Student: How can a small binder cover a surface that mixes exposed aromatic rings, hydroxyl groups and charged side chains? That is the problem at this site on a winged helix-turn-helix transcriptional regulator from Nocardia yamanashiensis.

Target: MPRRTYDHYCAVSRALDVIGDRWSLLVVRELSSGPRRYSDLFADLPGISTDMLATRLKELERDGILTRRKAGPRATTAVYELTDTGADLRPVLDTLSAWGTPLLGERRSTDAVRAHWFALPLGRALAAAHGPGIITVQIGDTALHYEITDAGITHHDGPAPTPDHELHLTLTEAIEIATGTGELADIAEPA

Starting minibinder: SEEEEEEFDEEFEFLKRAYRRAARGGDTDAMAGARYFLANLRDDLAEDNPERAREVEEFLRRI

This is the structural model for those sequences.
């Protein structure tokens, strides 16, 4: 059956026809640093049902936001990955994250947390502190790397092979930097 | 390779657990979701790993 639409001649309304359902942008969030298997997506979208995740993935794929492919020629499982059109939502997520930061409040004991959920605000802080370059950030057992250019910031799974900087953060430190309650200058930089 | 076999085992076991959990709860929508992903796993393996695809198919036929 076709999805419900607003039928408004308005770019915001058209965008919401694609990404406005519950979970849709959070699926895009989980694909922002690289491709994911179904099980990875499910684990990092706590509270989603298998039916809801299946529905959102089908809809986003039909709308050209993501695709499903084999991870490589010999891979036994498929991964989901943003298309170029879907990747254009990364700046939208970044702006939404910035707008939503004052809404975080104190972390509740019932809140789920994942280190990579702070990738966008960490990227902004790193760009301000270091300028252009490649930075690996280790947050507990999670590694990310950033590519910072005059054109913007991208972030990717895993350490960079030859970073300009390497930071090691606890989850608490990453949260404090992301929310502006901690400073990069207060964290030892190993190299 | 051993890494490829671990990836399959992890994903297949995860999906089987998802189905079984949904079934224990009587959640027919979540059961259908798990079946959808299991069918995708089977279909993705069919050309390059037909033995693994048959394992997934056998599970699908039992549920």
């Amino acid at each position: 059956m076709p999805r419900r639409t607003y039928d408004h001649y308005c770019a915001v309304s058209r965008a919401l026809d694609v990404i406005g359902d519950r979970w849709s942008l959070l699926v895009v969030r989980e694909l922002s640093s690289g491709p994911r298997r179904y099980s990875d997506l499910f684990a990092d979208l706590p509270g989603i049902s298998t039916d809801m995740l299946a529905t959102r993935l089908k809809e986003l794929e039909r709308d050209g936001i993501l695709t499903r492919r084999k991870a490589g020629p010999r891979a036994t499982t498929a991964v989901y990955e943003l298309t170029d059109t879907g990747a254009d939502l990364r700046p939208v997520l970044d702006t939404l994250s910035a707008w939503g930061t004052p809404l975080l409040g104190e972390r509740r004991s019932t809140d789920a947390v994942r280190a990579h959920w702070f990738a966008l605000p960490l990227g902004r802080a790193l760009a301000a502190a270091h300028g252009p370059g490649i930075i690996t950030v280790q947050i507990g057992d999670t590694a990310l790397h950033y590519e910072i250019t005059d054109a913007g910031i991208t972030h990717h799974d895993g350490p960079a092979p030859t970073p300009d900087h390497e930071l090691h953060l606890t989850l608490t430190e990453a949260i404090e930097i992301a929310t502006g309650t901690g400073e990069l200058a207060d964290i030892a930089e190993p190299a | 390779s051993e890494e490829e076999e671990e990836e399959f085992d992890e994903e297949f076991e995860f999906l089987k657990r998802a189905y079984r959990r949904a079934a224990r709860g009587g959640d027919t929508d979540a059961m259908a979701g798990a079946r959808y992903f299991l069918a995708n796993l089977r279909d993705d393996l069919a050309e390059d790993n037909p033995e693994r695809a048959r394992e997934v198919e056998e599970f699908l036929r039992r549920i």

Tutor: It has to shelter nonpolar atoms while leaving polar ones a partner or access to water. Every structure and outcome here reflects a prediction model's judgment rather than a laboratory measurement. Each mutant is made from, and compared with, the best design so far.

Student: N40, on the binder's second helix, rests against target R68. What does N40→L do?

Tutor: It gives a predicted gain and is kept. Leucine also touches R68, and probably suits the hydrocarbon stretch of that arginine better than a polar amide does.

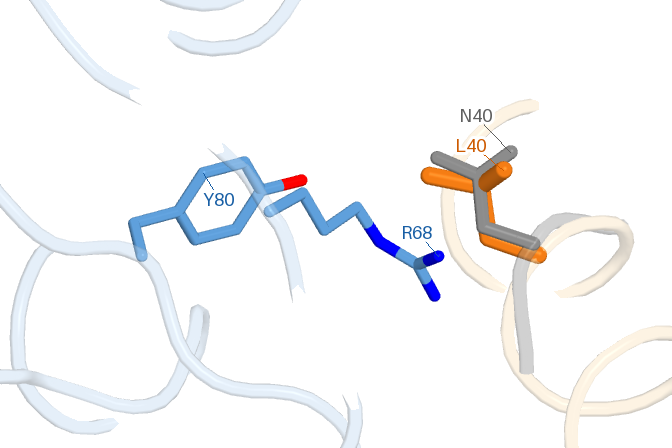
N40→L beside target R68 and Y80, with the old side chain gray, the new one orange and target residues blue. The close-ups each come from a single predicted structure, whose polar contacts are dashed; a bond that most other predictions lack is treated as absent in the text.

Student: On the first helix, E4 touches target R74 and makes a backbone hydrogen bond with T76, while binder E7 grazes target R37, T76 and T77. What about E4→F with E7→D?

Tutor: The mutant scores about level and is set aside. F4 lies against target T76 without the hydrogen bond or the R74 contact, and D7 stays peripheral. The new packing may offset what is lost.

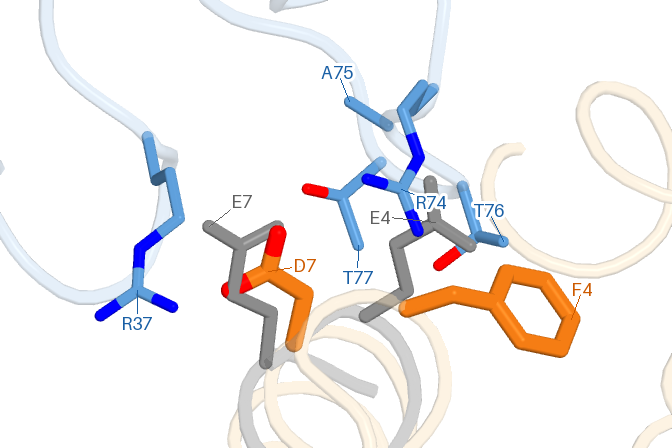
E4→F and E7→D with target R37 and R74 through T77.

Student: Binder E10 forms a salt bridge with target R37. What happens with E10→S?

Tutor: The prediction hardly moves, so E10 stays. Serine only brushes R37, suggesting that this bridge adds little.

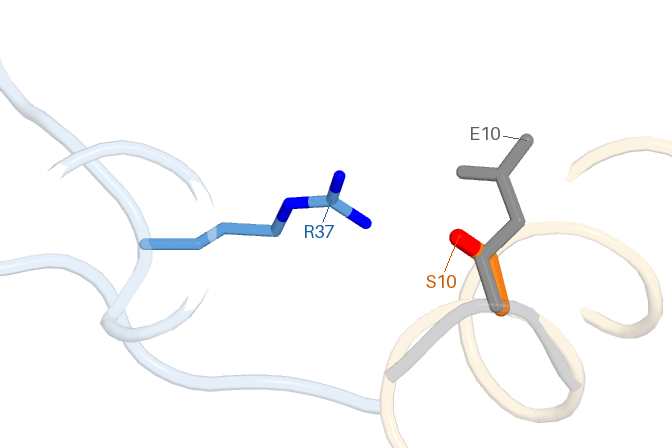
E10→S beside target R37.

Student: Binder F14 sits against target Y38, S39 and F42, and binder F37 against target Y38, L53, A54 and L57. Suppose F14→R and F37→L come with E4→L and E10→T?

Tutor: That is a large predicted loss, and none is kept. The binder cannot be placed reliably, so its contacts are unknown. Putting a charge against aromatic rings while shrinking a nonpolar neighbor is a plausible cause, but the four changes are entangled.

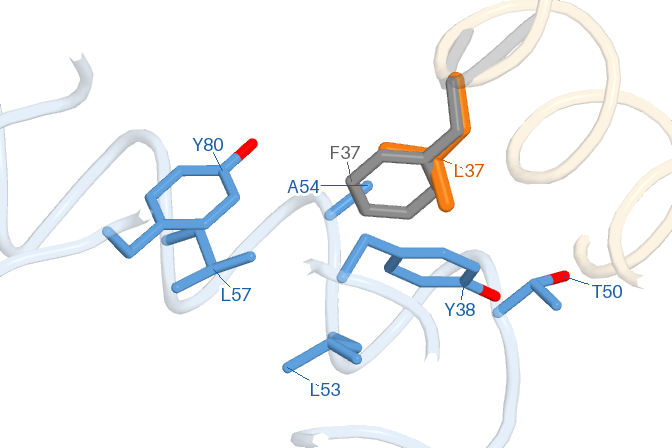
F37→L laid onto the earlier design's pose, among target Y38, T50, L53, A54, L57 and Y80.

Student: Binder L15 touches target Y38, and binder Y36 lies along target A54 and K58. How does L15→Y with Y36→L fare?

Tutor: It scores far below the best design so far and is dropped. No dependable arrangement emerges. Tyrosine might crowd position 15, leucine might cover too little at 36, or both.

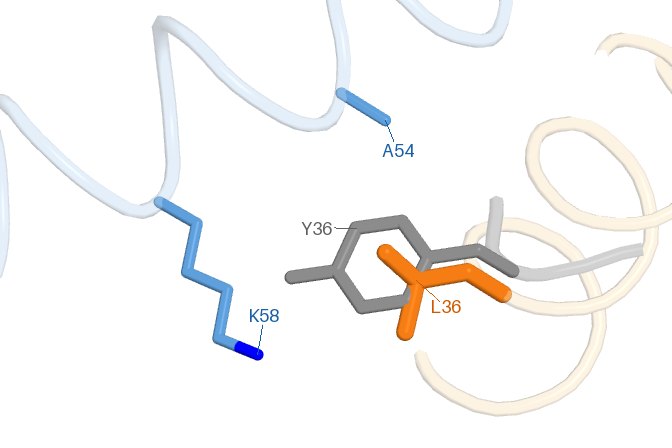
Y36→L with target A54 and K58.

Student: What if E10→D shortens the acid that pairs with target R37?

Tutor: Predicted binding is essentially unchanged, and E10 remains. Aspartate scarcely reaches R37, so, as with serine, the bridge seems dispensable.

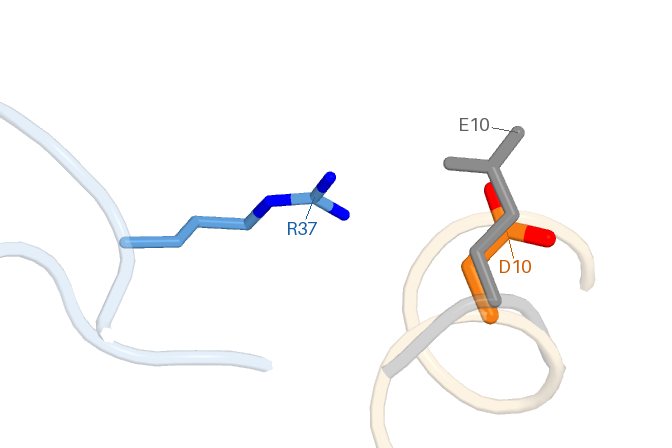
E10→D beside target R37.

Student: And E4→L alone, where glutamate meets target R74 and T76?

Tutor: It roughly ties and is not adopted. Leucine preserves the R74 contact and the backbone hydrogen bond, so the charge appears unnecessary. This change alone therefore doesn't account for the loss in the four-change mutant.

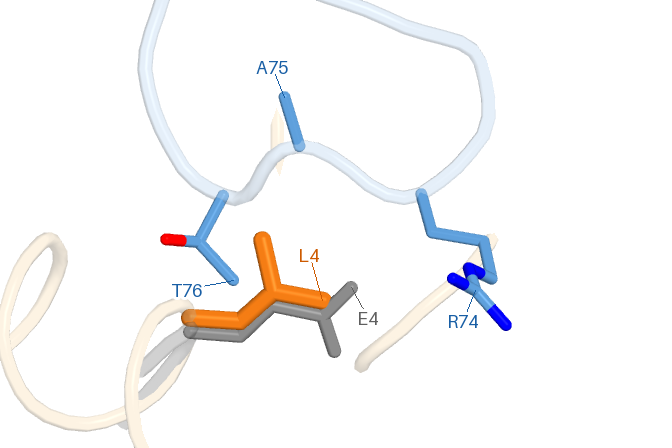
E4→L with target R74, A75 and T76.

Student: Binder L41 skims target T76 and T77. What if L41→G joins F14→M, Y36→K and F37→P, which replace the rings facing target Y38, F42 and A54?

Tutor: The set is predicted to diminish binding and is discarded. There is no trustworthy placement to inspect. Removing three rings probably costs packing, and proline and glycine may destabilize the second helix, but no single change can be blamed.

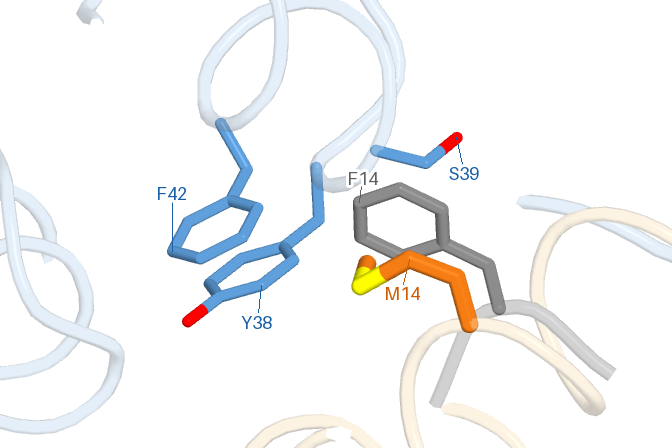
F14→M with target Y38, S39 and F42.

Student: N49, in a binder loop, has only a glancing contact with target T76. What does N49→Y do?

Tutor: It scores above the best design so far and is carried forward. Tyrosine lies against target R74 and T76 and hydrogen-bonds to the R74 backbone, while binder E11 gains a bond to the backbone of target S39. The longer side chain likely spans a gap, offering the target's loop both a ring and a hydroxyl.

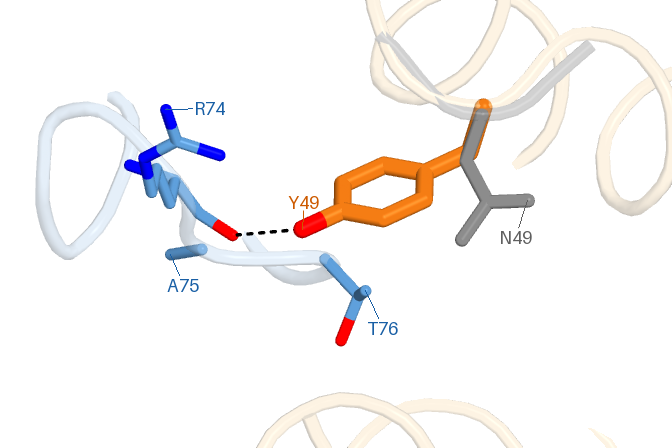
N49→Y with target R74, A75 and T76.

Student: Binder L45 leans on target T76. How about L45→T?

Tutor: There is no appreciable predicted difference, so L45 stays. Threonine hydrogen-bonds to the T76 backbone, but binder Y49 loses its bond to target R74, perhaps an even trade.

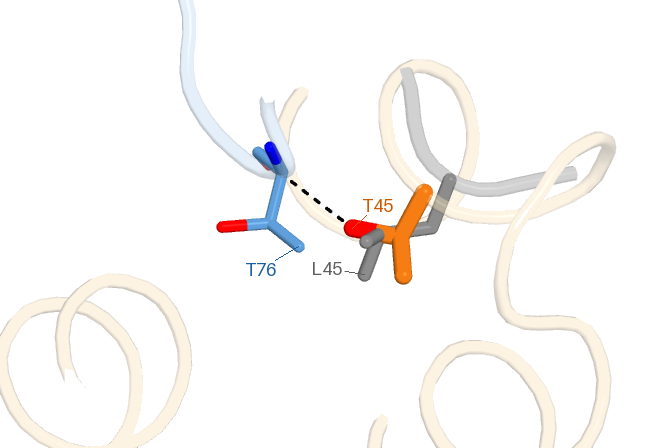
L45→T beside target T76.

Student: What about L15→F on its own, next to target Y38?

Tutor: It brings a predicted loss, and leucine is retained. Phenylalanine still touches Y38, but binder F37 loses contact with target L53. A bulkier ring may disturb neighboring packing, which would also fit the mutant containing L15→Y.

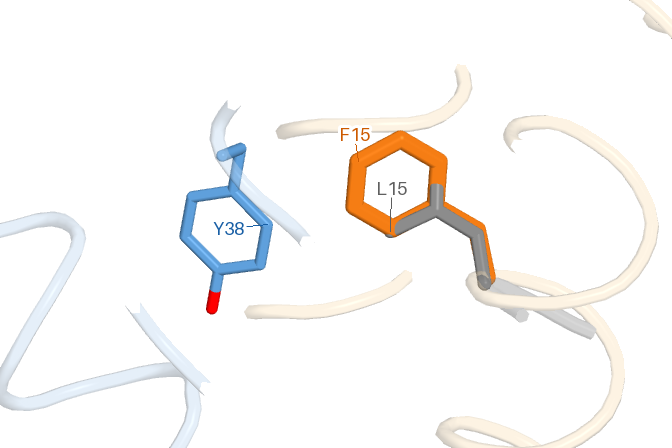
L15→F beside target Y38.

Student: Binder E11 pairs with target R37, hydrogen-bonds to the side chain and backbone of S39, and touches T77. What follows from E11→R?

Tutor: It scores below the best design so far, so E11 stays. Of those contacts, arginine keeps only T77, and binder E4 shifts from target R74 toward A75 and T76. The likely trouble is that arginine cannot accept hydrogen bonds as glutamate does, and brings positive charge near target R37.

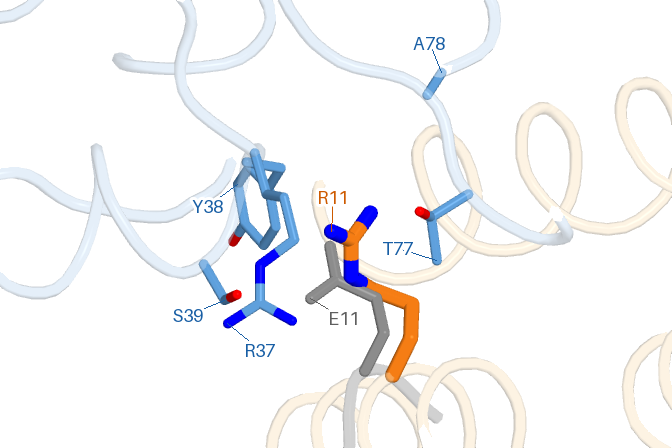
E11→R among target R37, Y38, S39, T77 and A78.

Student: Binder F8 meets target T76 through packing and a backbone hydrogen bond. What of F8→L?

Tutor: It comes out about even and is not taken up. Leucine touches T76 without that bond, and binder E11 loses its bond to the backbone of target S39. Binder E4 gains hydrogen bonds to T76, which may compensate.

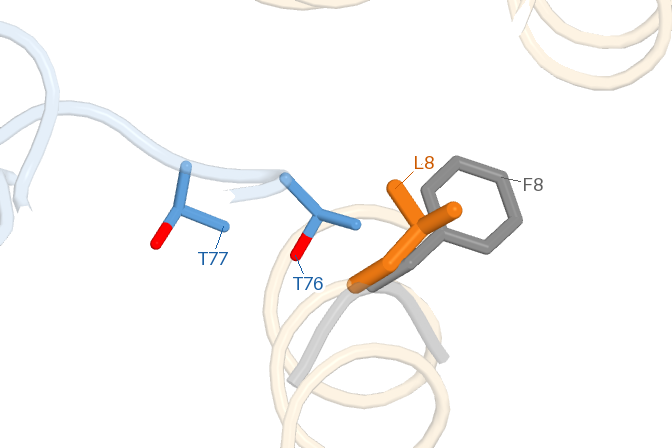
F8→L with target T76 and T77.

Student: Binder E6 has no consistent target contact, and E7 only grazes the site. What about E6→R with E7→D?

Tutor: The pair is predicted to boost binding, and both are kept. R6 still has no steady partner, D7 remains marginal, and binder E4 adds a contact with target A75. These contacts don't really explain the gain, and neither change appears alone.

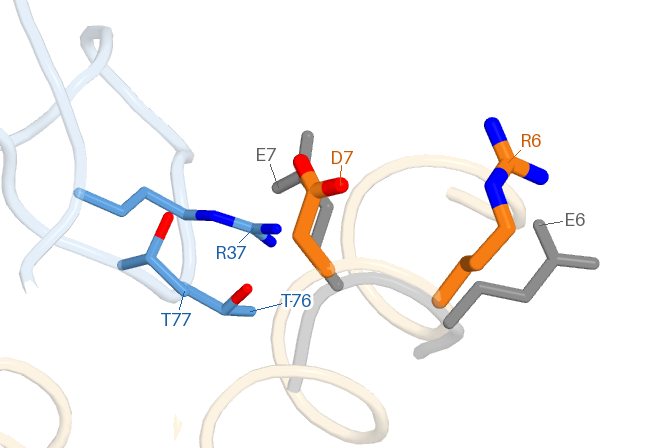
E6→R and E7→D with target R37, T76 and T77.

Student: Binder D9 and L38 lack steady target contacts, E10 pairs with target R37, and binder A18 just reaches target T50. What do D9→R, E10→R, A18→Q and L38→M do together?

Tutor: They yield a predicted gain, and all four are kept. Q18 hydrogen-bonds to target Y38 and T50 and lies against Y38. R10 forms a salt bridge with target D40, despite sitting near the positive R37, while binder R9 and M38 find no steady partner. Binder E11 adds packing against target S39 but loses its salt bridge. Target T50 gains contact with binder F37 and loses a backbone hydrogen bond with binder A30. The new polar pairings plausibly outweigh the losses, though the credit belongs to the group.

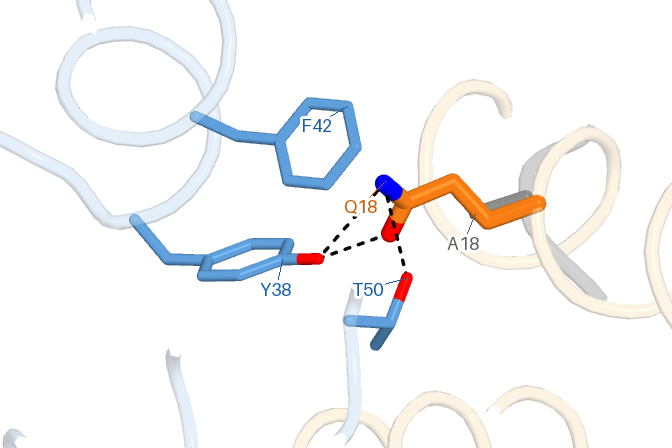
A18→Q with target Y38, F42 and T50.

Student: Which design is best overall?

Tutor: That one, which scores far above the start and has a confidently predicted interface. It carries E6→R, E7→D, D9→R, E10→R, A18→Q, L38→M, N40→L and N49→Y.

Final design: SEEEERDFRREFEFLKRQYRRAARGGDTDAMAGARYFMALLRDDLAEDYPERAREVEEFLRRI

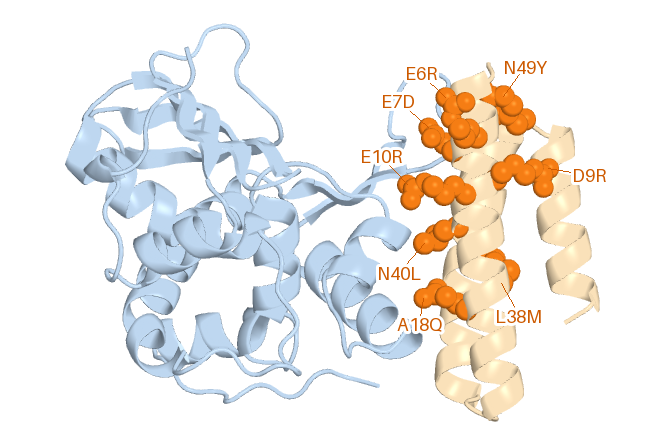
The final complex, with the target pale blue, the binder pale orange and side chains that differ from the start as orange spheres.

Student: So what does this target want from a binder?

Tutor: The predictions favor a nonpolar center, with binder F14, L15, Y36 and F37 covering target Y38, F42, A54 and L57, although the evidence for the three rings comes only from combined changes. Single changes support glutamate at 11 for hydrogen bonds to target S39, leucine at 40 against target R68, and tyrosine at 49 against the target's R74 to T76 loop.

Less certainly, they favor glutamine at 18 for target Y38 and T50, and complementary charges around the rim, where binder D7, R10, D44 and D48 pair with target R37, D40, R68 and K70, respectively. Binder positions 4, 8, 10 and 45 tolerate some variation. The predictions argue against reversing the charge at 11, putting a ring at 15, or stripping several central aromatics at once.